Designing an antibody Fv against a carboxyltransferase domain-containing protein

This site, on a carboxyltransferase domain-containing protein from Burkholderiales, poses a mixed chemical problem. Acidic side chains lie near an arginine, exposed leucines and prolines, so a binder must accommodate opposite charges and nonpolar surface together. Every structure and binding outcome described here is computed rather than measured.

Target: MNAPAVPRLHALGDAALLCELPPPATLAAQQRIWALAREAGAWPDVQEVLPGMNNLTLLFDPQQVDAGELELRVL

Starting Fv: VH: QVQLQQSGAELARPGASVKLSCKASGYDLIRIEFQWLKQRPGQGLEWIGAILLYTGKTKFTQKFKDKATLTADKSSTTAYMQLSSLASEDSAVYYCARVDVTNYYFLYWGQGTTLTVSS VL: QAVVTQESALTTSPGETVTLTCRSSTGAVTKKNYANWVQEKPDHLFTGLIGGTSNRLPGVPARFSGSLIGDKAALIITGAQTEDEAIYFCALRVGKLWVFGGGTKLTVL

Binder residues carry HC (heavy chain) or LC (light chain), and unprefixed residues belong to the target. Numbering is sequential along each chain.

At the start, HC R31, HC L52, HC Y54 and HC V101 surround L72 on a target helix. Nearby E69 forms salt bridges with HC K59 and LC R93, while the light chain also meets the loops at P44–D45 and P62–D66. Each trial modifies the reference, meaning the best design so far.

1. What does HC L52→I + LC V94→I + LC G95→K do? Prediction: The variant is a better predicted binder and becomes the reference. HC L52 rests against L72, whereas isoleucine only grazes E69 and L72. LC position 94 still has no lasting contact, and LC position 95 still brushes Q63. Elsewhere, LC K32 gains packing against Q64 and HC V101 loses it against E69. These shifts do not clearly explain the gain.

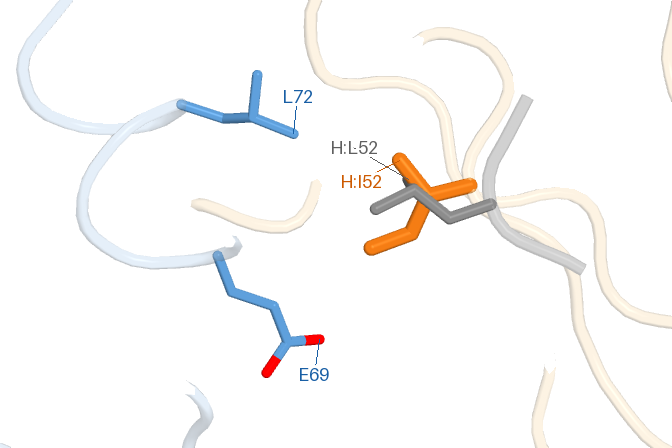
HC L52→I is shown near E69 and L72, with the old side chain gray, the new one orange and target residues blue. Dashes in these pictures mark polar contacts in a single prediction; only those that persist from model to model count as bonds in the text.

2. How does HC I52→A + LC R93→L fare? Prediction: It comes out behind. Neither new side chain holds a target contact, and the salt bridge from LC R93 to E69 disappears. HC R31 also loses its hydrogen bonds to the L72 and L75 backbone. The missing charge pair is a plausible cost, though it is not tested alone.

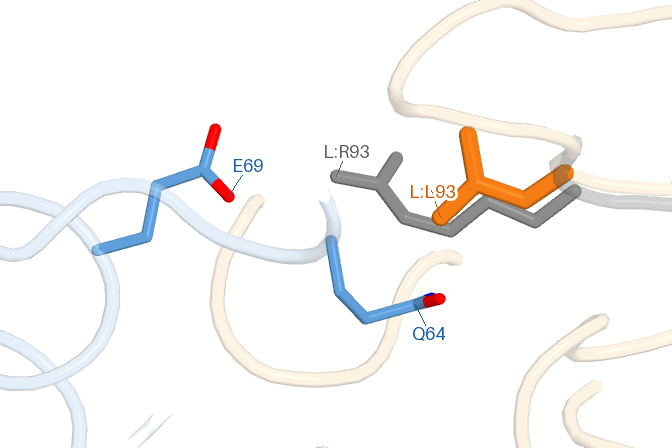
LC R93→L is shown with Q64 and E69.

3. What follows from HC V101→A + HC Y104→D? Prediction: The pair is strongly disfavored by the calculation. In the reference, HC V101 touches L72 and HC Y104 hydrogen-bonds to E69 and R73. The variant cannot be placed reliably, so its contacts are unknown. Lost nonpolar surface and a new carboxylate near E69 may both contribute.

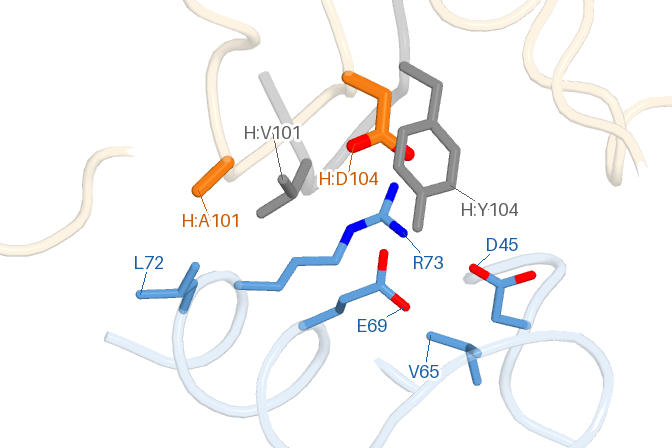
HC V101→A + HC Y104→D is shown with D45, V65, E69, L72 and R73.

4. What about HC V101→M alone? Prediction: This substitution is computed to be unfavorable. The backbone hydrogen bond to R73 survives, but methionine lies against E69 where valine meets L72. HC R31 also loses its hydrogen bond to the L72 backbone. The long, flexible side chain seems to fit this helix less well than compact valine.

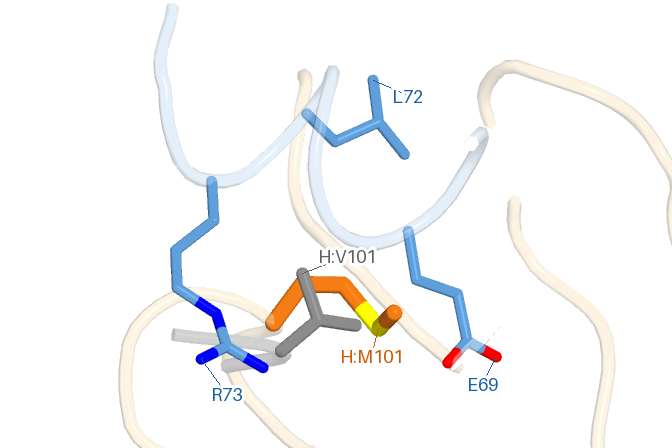
HC V101→M is shown with E69, L72 and R73.

5. How does HC K59→L + HC T102→S + LC Y34→K compare? Prediction: It is a much poorer predicted binder. HC L59 touches D66 but cannot pair with E69, while HC S102 stays against R73. LC K34 forms a salt bridge with D45, replacing tyrosine's hydrogen bond and its packing against P44 and D45. Hydrogen bonds from HC V101 and HC Y104 to R73 also go. The new charge pair apparently cannot offset these losses.

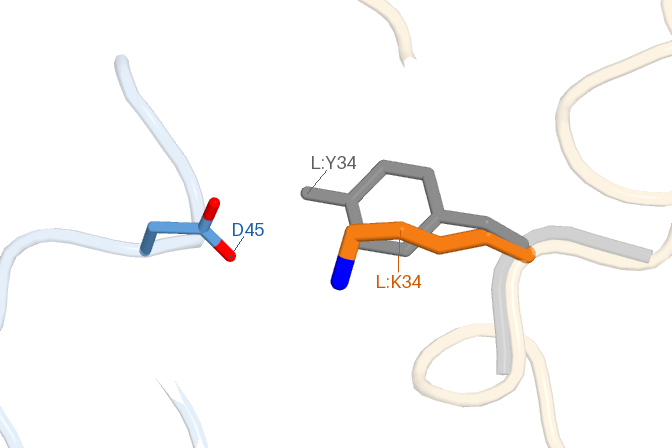
LC Y34→K is shown with D45, the old binder laid onto the new pose.

6. What happens with HC T102→D + LC Y34→I? Prediction: The design falls far behind. HC D102 makes a backbone hydrogen bond to R73 in place of threonine's packing, with no salt bridge despite its charge. LC I34 keeps P44 but loses D45, having no hydroxyl to offer. Elsewhere, HC Y104 loses its bond to R73. Either substitution could be responsible.

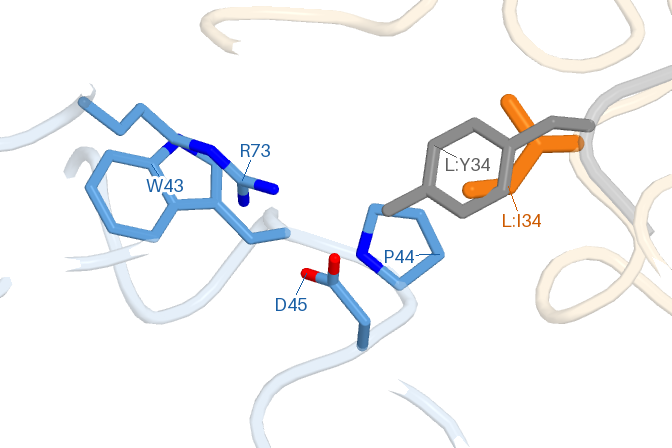
LC Y34→I is shown with W43, P44, D45 and R73.

7. What is the effect of HC I52→N + LC K96→L? Prediction: The calculation disfavors it. HC position 52 remains in marginal contact. LC L96 still lies along Q63, Q64 and V65, but lacks the amino group that bonds to the P62 backbone and pairs with D66. This suggests that lysine's charged tip matters beyond its hydrocarbon stem.

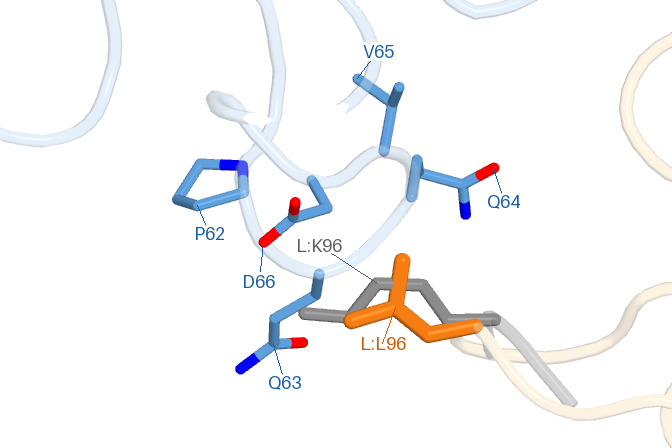
LC K96→L is shown with the loop from P62 to D66.

8. Does HC L29→S change anything? Prediction: It is computed to be favorable and joins the reference. Neither residue contacts the target steadily. However, neighboring HC I30 now reaches L72, and HC R31 gains a hydrogen bond to the R73 backbone. The smaller side chain may let CDR-H1 settle against the helix.

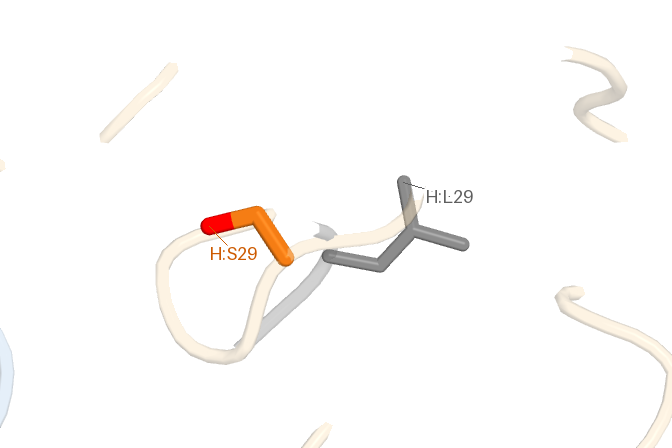
HC L29→S is shown with no target residue close enough to draw.

9. Where does HC L53→P + HC Y104→R stand? Prediction: It comes out ahead, and both substitutions are carried forward. Tyrosine's hydrogen bond to E69 gives way to arginine salt bridges with both D45 and E69. These plausibly outweigh the nearby positive charge of R73 and the lost contact between HC V101 and L72. HC position 53 stays off the target, although proline could contribute through loop shape.

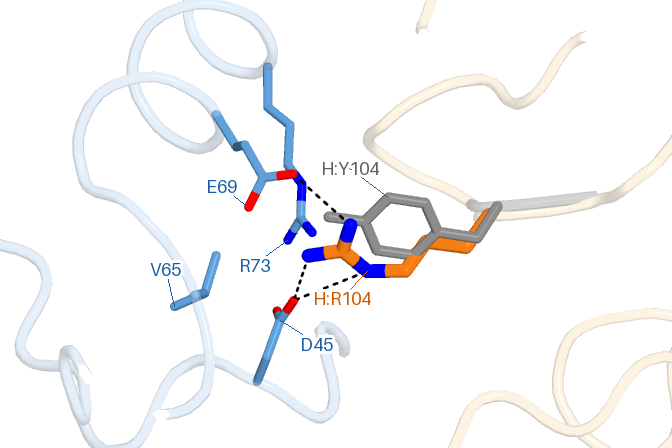
HC Y104→R is shown with D45, V65, E69 and R73.

10. What does HC R31→S + HC I52→Y + LC R93→P produce? Prediction: The result is a far poorer predicted binder. The old residues supply heavy-chain packing around L72 and R73, plus light-chain bonds to E69 and the Q64 backbone. No dependable arrangement emerges for the variant, so lost charge, crowding by tyrosine and loop distortion by proline remain only possibilities.

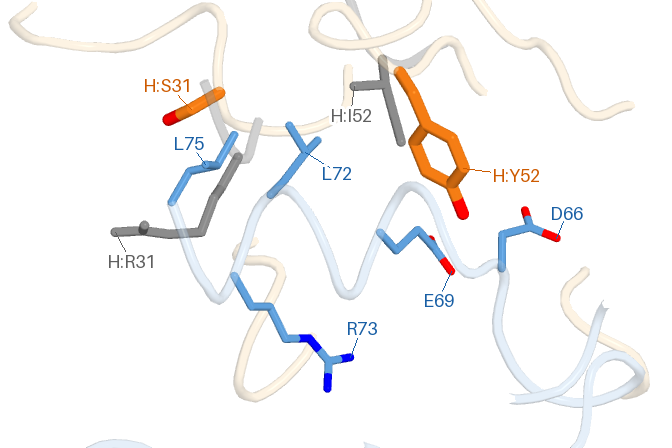
HC R31→S + HC I52→Y is shown with D66, E69, L72, R73 and L75, the variant laid onto the earlier design's pose.

11. How does HC I32→L + HC V99→T fare? Prediction: It comes out about level, and the reference stays. Neither position has a lasting target contact before or after. LC R93 loses its hydrogen bond to the Q64 backbone, apparently at little cost.

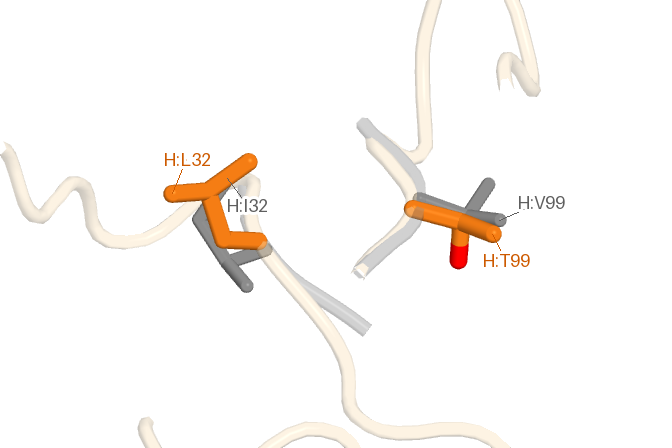
HC I32→L + HC V99→T is shown with no target residue near enough to draw.

12. What about LC K31→L + LC K96→T? Prediction: This pair is computed to be unfavorable. LC L31 preserves the contact with P44. The short LC T96 retains Q64 and V65 but loses Q63, the P62 hydrogen bond and the D66 salt bridge. As in trial 7, losing this lysine's reach and charge is the likelier cause.

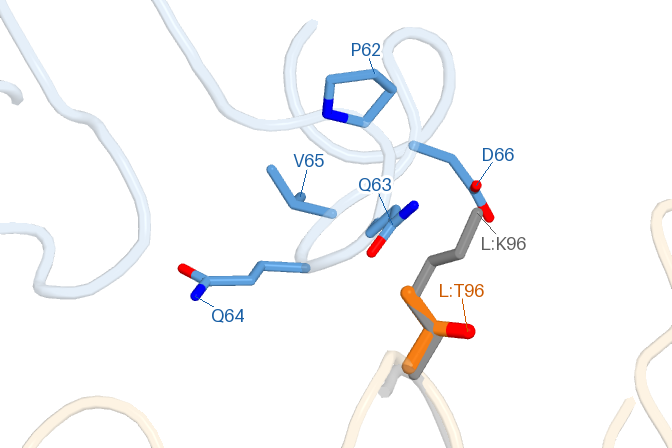
LC K96→T is shown with the loop from P62 to D66.

13. What comes of HC I30→L + HC I52→G + LC K95→Y? Prediction: The combination is heavily disfavored. HC I30 nestles against L72 and L75, whereas leucine only skims L72. HC G52 and HC T55 both lose L72, and LC position 95 remains peripheral. Uncovering the leucine patch probably costs more than a new salt bridge from HC K57 to D66 returns.

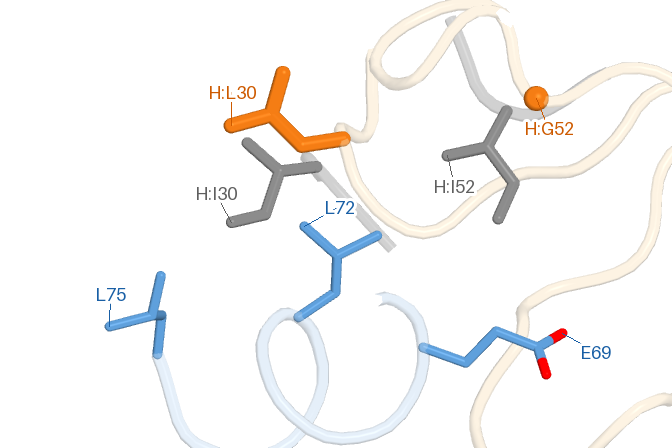
HC I30→L + HC I52→G is shown with E69, L72 and L75.

14. How does HC I52→V + HC Y54→H + LC Y34→G compare? Prediction: It is a poorer predicted binder. HC H54 keeps a ring against L72, but HC V52 hardly reaches that residue. LC G34 gives up P44 and D45, and LC K31 and LC K32 also leave P44. New contacts from HC R104 to P44 and from LC R93 to D45 may soften the loss.

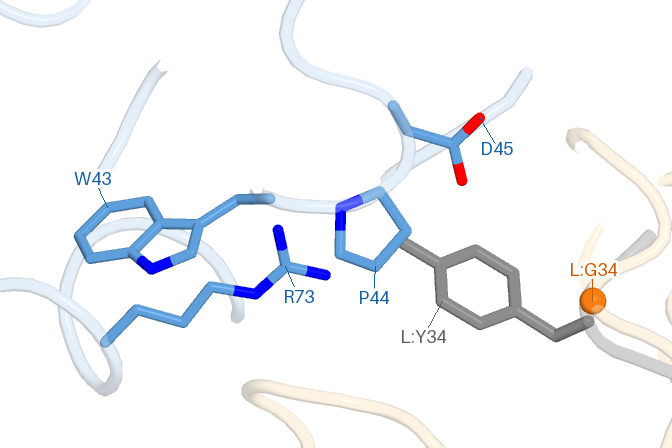
LC Y34→G is shown with W43, P44, D45 and R73.

15. What happens with HC I30→G + HC K59→H + LC Y34→V? Prediction: It lands far behind the reference. HC G30 loses L72 and L75, and LC V34 loses P44 and D45. HC H59 offers a hydrogen bond to D66 in place of salt bridges to D66 and E69. Several regions suffer together, so the cost cannot be apportioned.

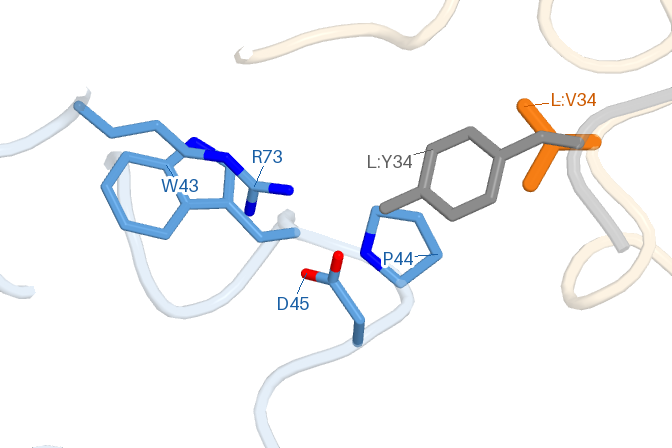
LC Y34→V is shown with W43, P44, D45 and R73.

16. What does LC K31→A do? Prediction: It is computed to be roughly neutral and is not carried forward. Alanine touches P44 as lysine does, suggesting that length and charge matter little here. This supports LC K96→T as the costly substitution in trial 12.

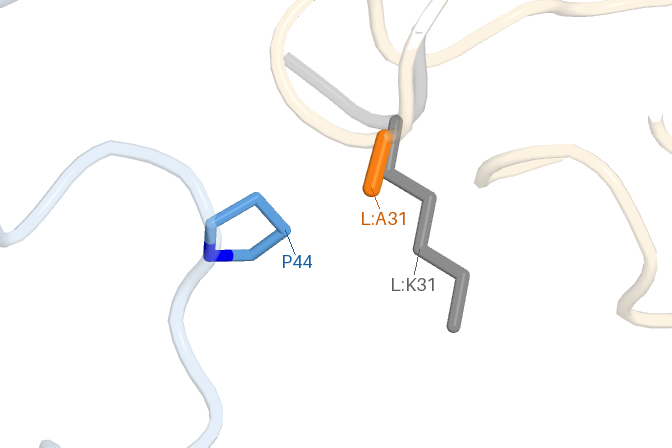
LC K31→A is shown with P44.

17. What follows from HC R31→L + LC K95→S? Prediction: The calculation strongly disfavors it. HC L31 keeps L72 but loses arginine's contact with R73, while LC position 95 brushes Q63 and Q64 as before. The contacts point toward HC R31→L, although both substitutions remove positive charge near an acidic surface.

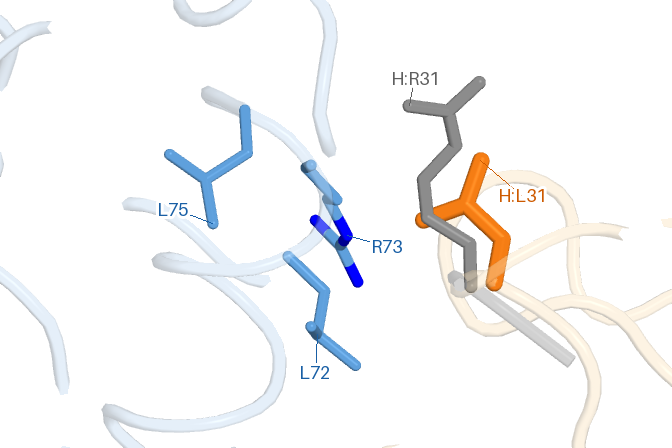
HC R31→L is shown with L72, R73 and L75.

The best design is the reference from trial 9, carrying HC L29→S + HC L52→I + HC L53→P + HC Y104→R + LC V94→I + LC G95→K. It is a far better predicted binder than the start, and its interface is modelled with confidence.

Final Fv: VH: QVQLQQSGAELARPGASVKLSCKASGYDSIRIEFQWLKQRPGQGLEWIGAIIPYTGKTKFTQKFKDKATLTADKSSTTAYMQLSSLASEDSAVYYCARVDVTNRYFLYWGQGTTLTVSS VL: QAVVTQESALTTSPGETVTLTCRSSTGAVTKKNYANWVQEKPDHLFTGLIGGTSNRLPGVPARFSGSLIGDKAALIITGAQTEDEAIYFCALRIKKLWVFGGGTKLTVL

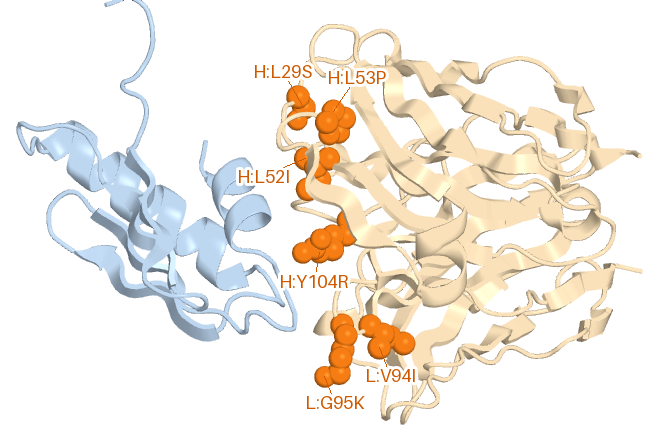
The whole final complex is shown with the target pale blue, the binder pale orange and side chains that differ from the start as orange spheres.

Against this target, the predictions favor long, positive side chains facing the acids: HC R104 between D45 and E69, HC K59 at D66 and E69, LC R93 at E69, and LC K96 along the loop to D66. Around L72, R73 and L75, they favor close packing by HC I30, HC R31, HC I52 and HC Y54, with compact valine at HC position 101 and serine at the noncontacting HC position 29. At P44 and D45, they favor the ring and hydroxyl of LC Y34, while LC position 31 tolerates alanine.

The predictions argue against removing those salt bridges, shrinking the side chains around L72, replacing LC Y34 or putting an acid at HC position 104. Most of these preferences are inferred from combined substitutions, so they are firmer as a pattern than for any single residue.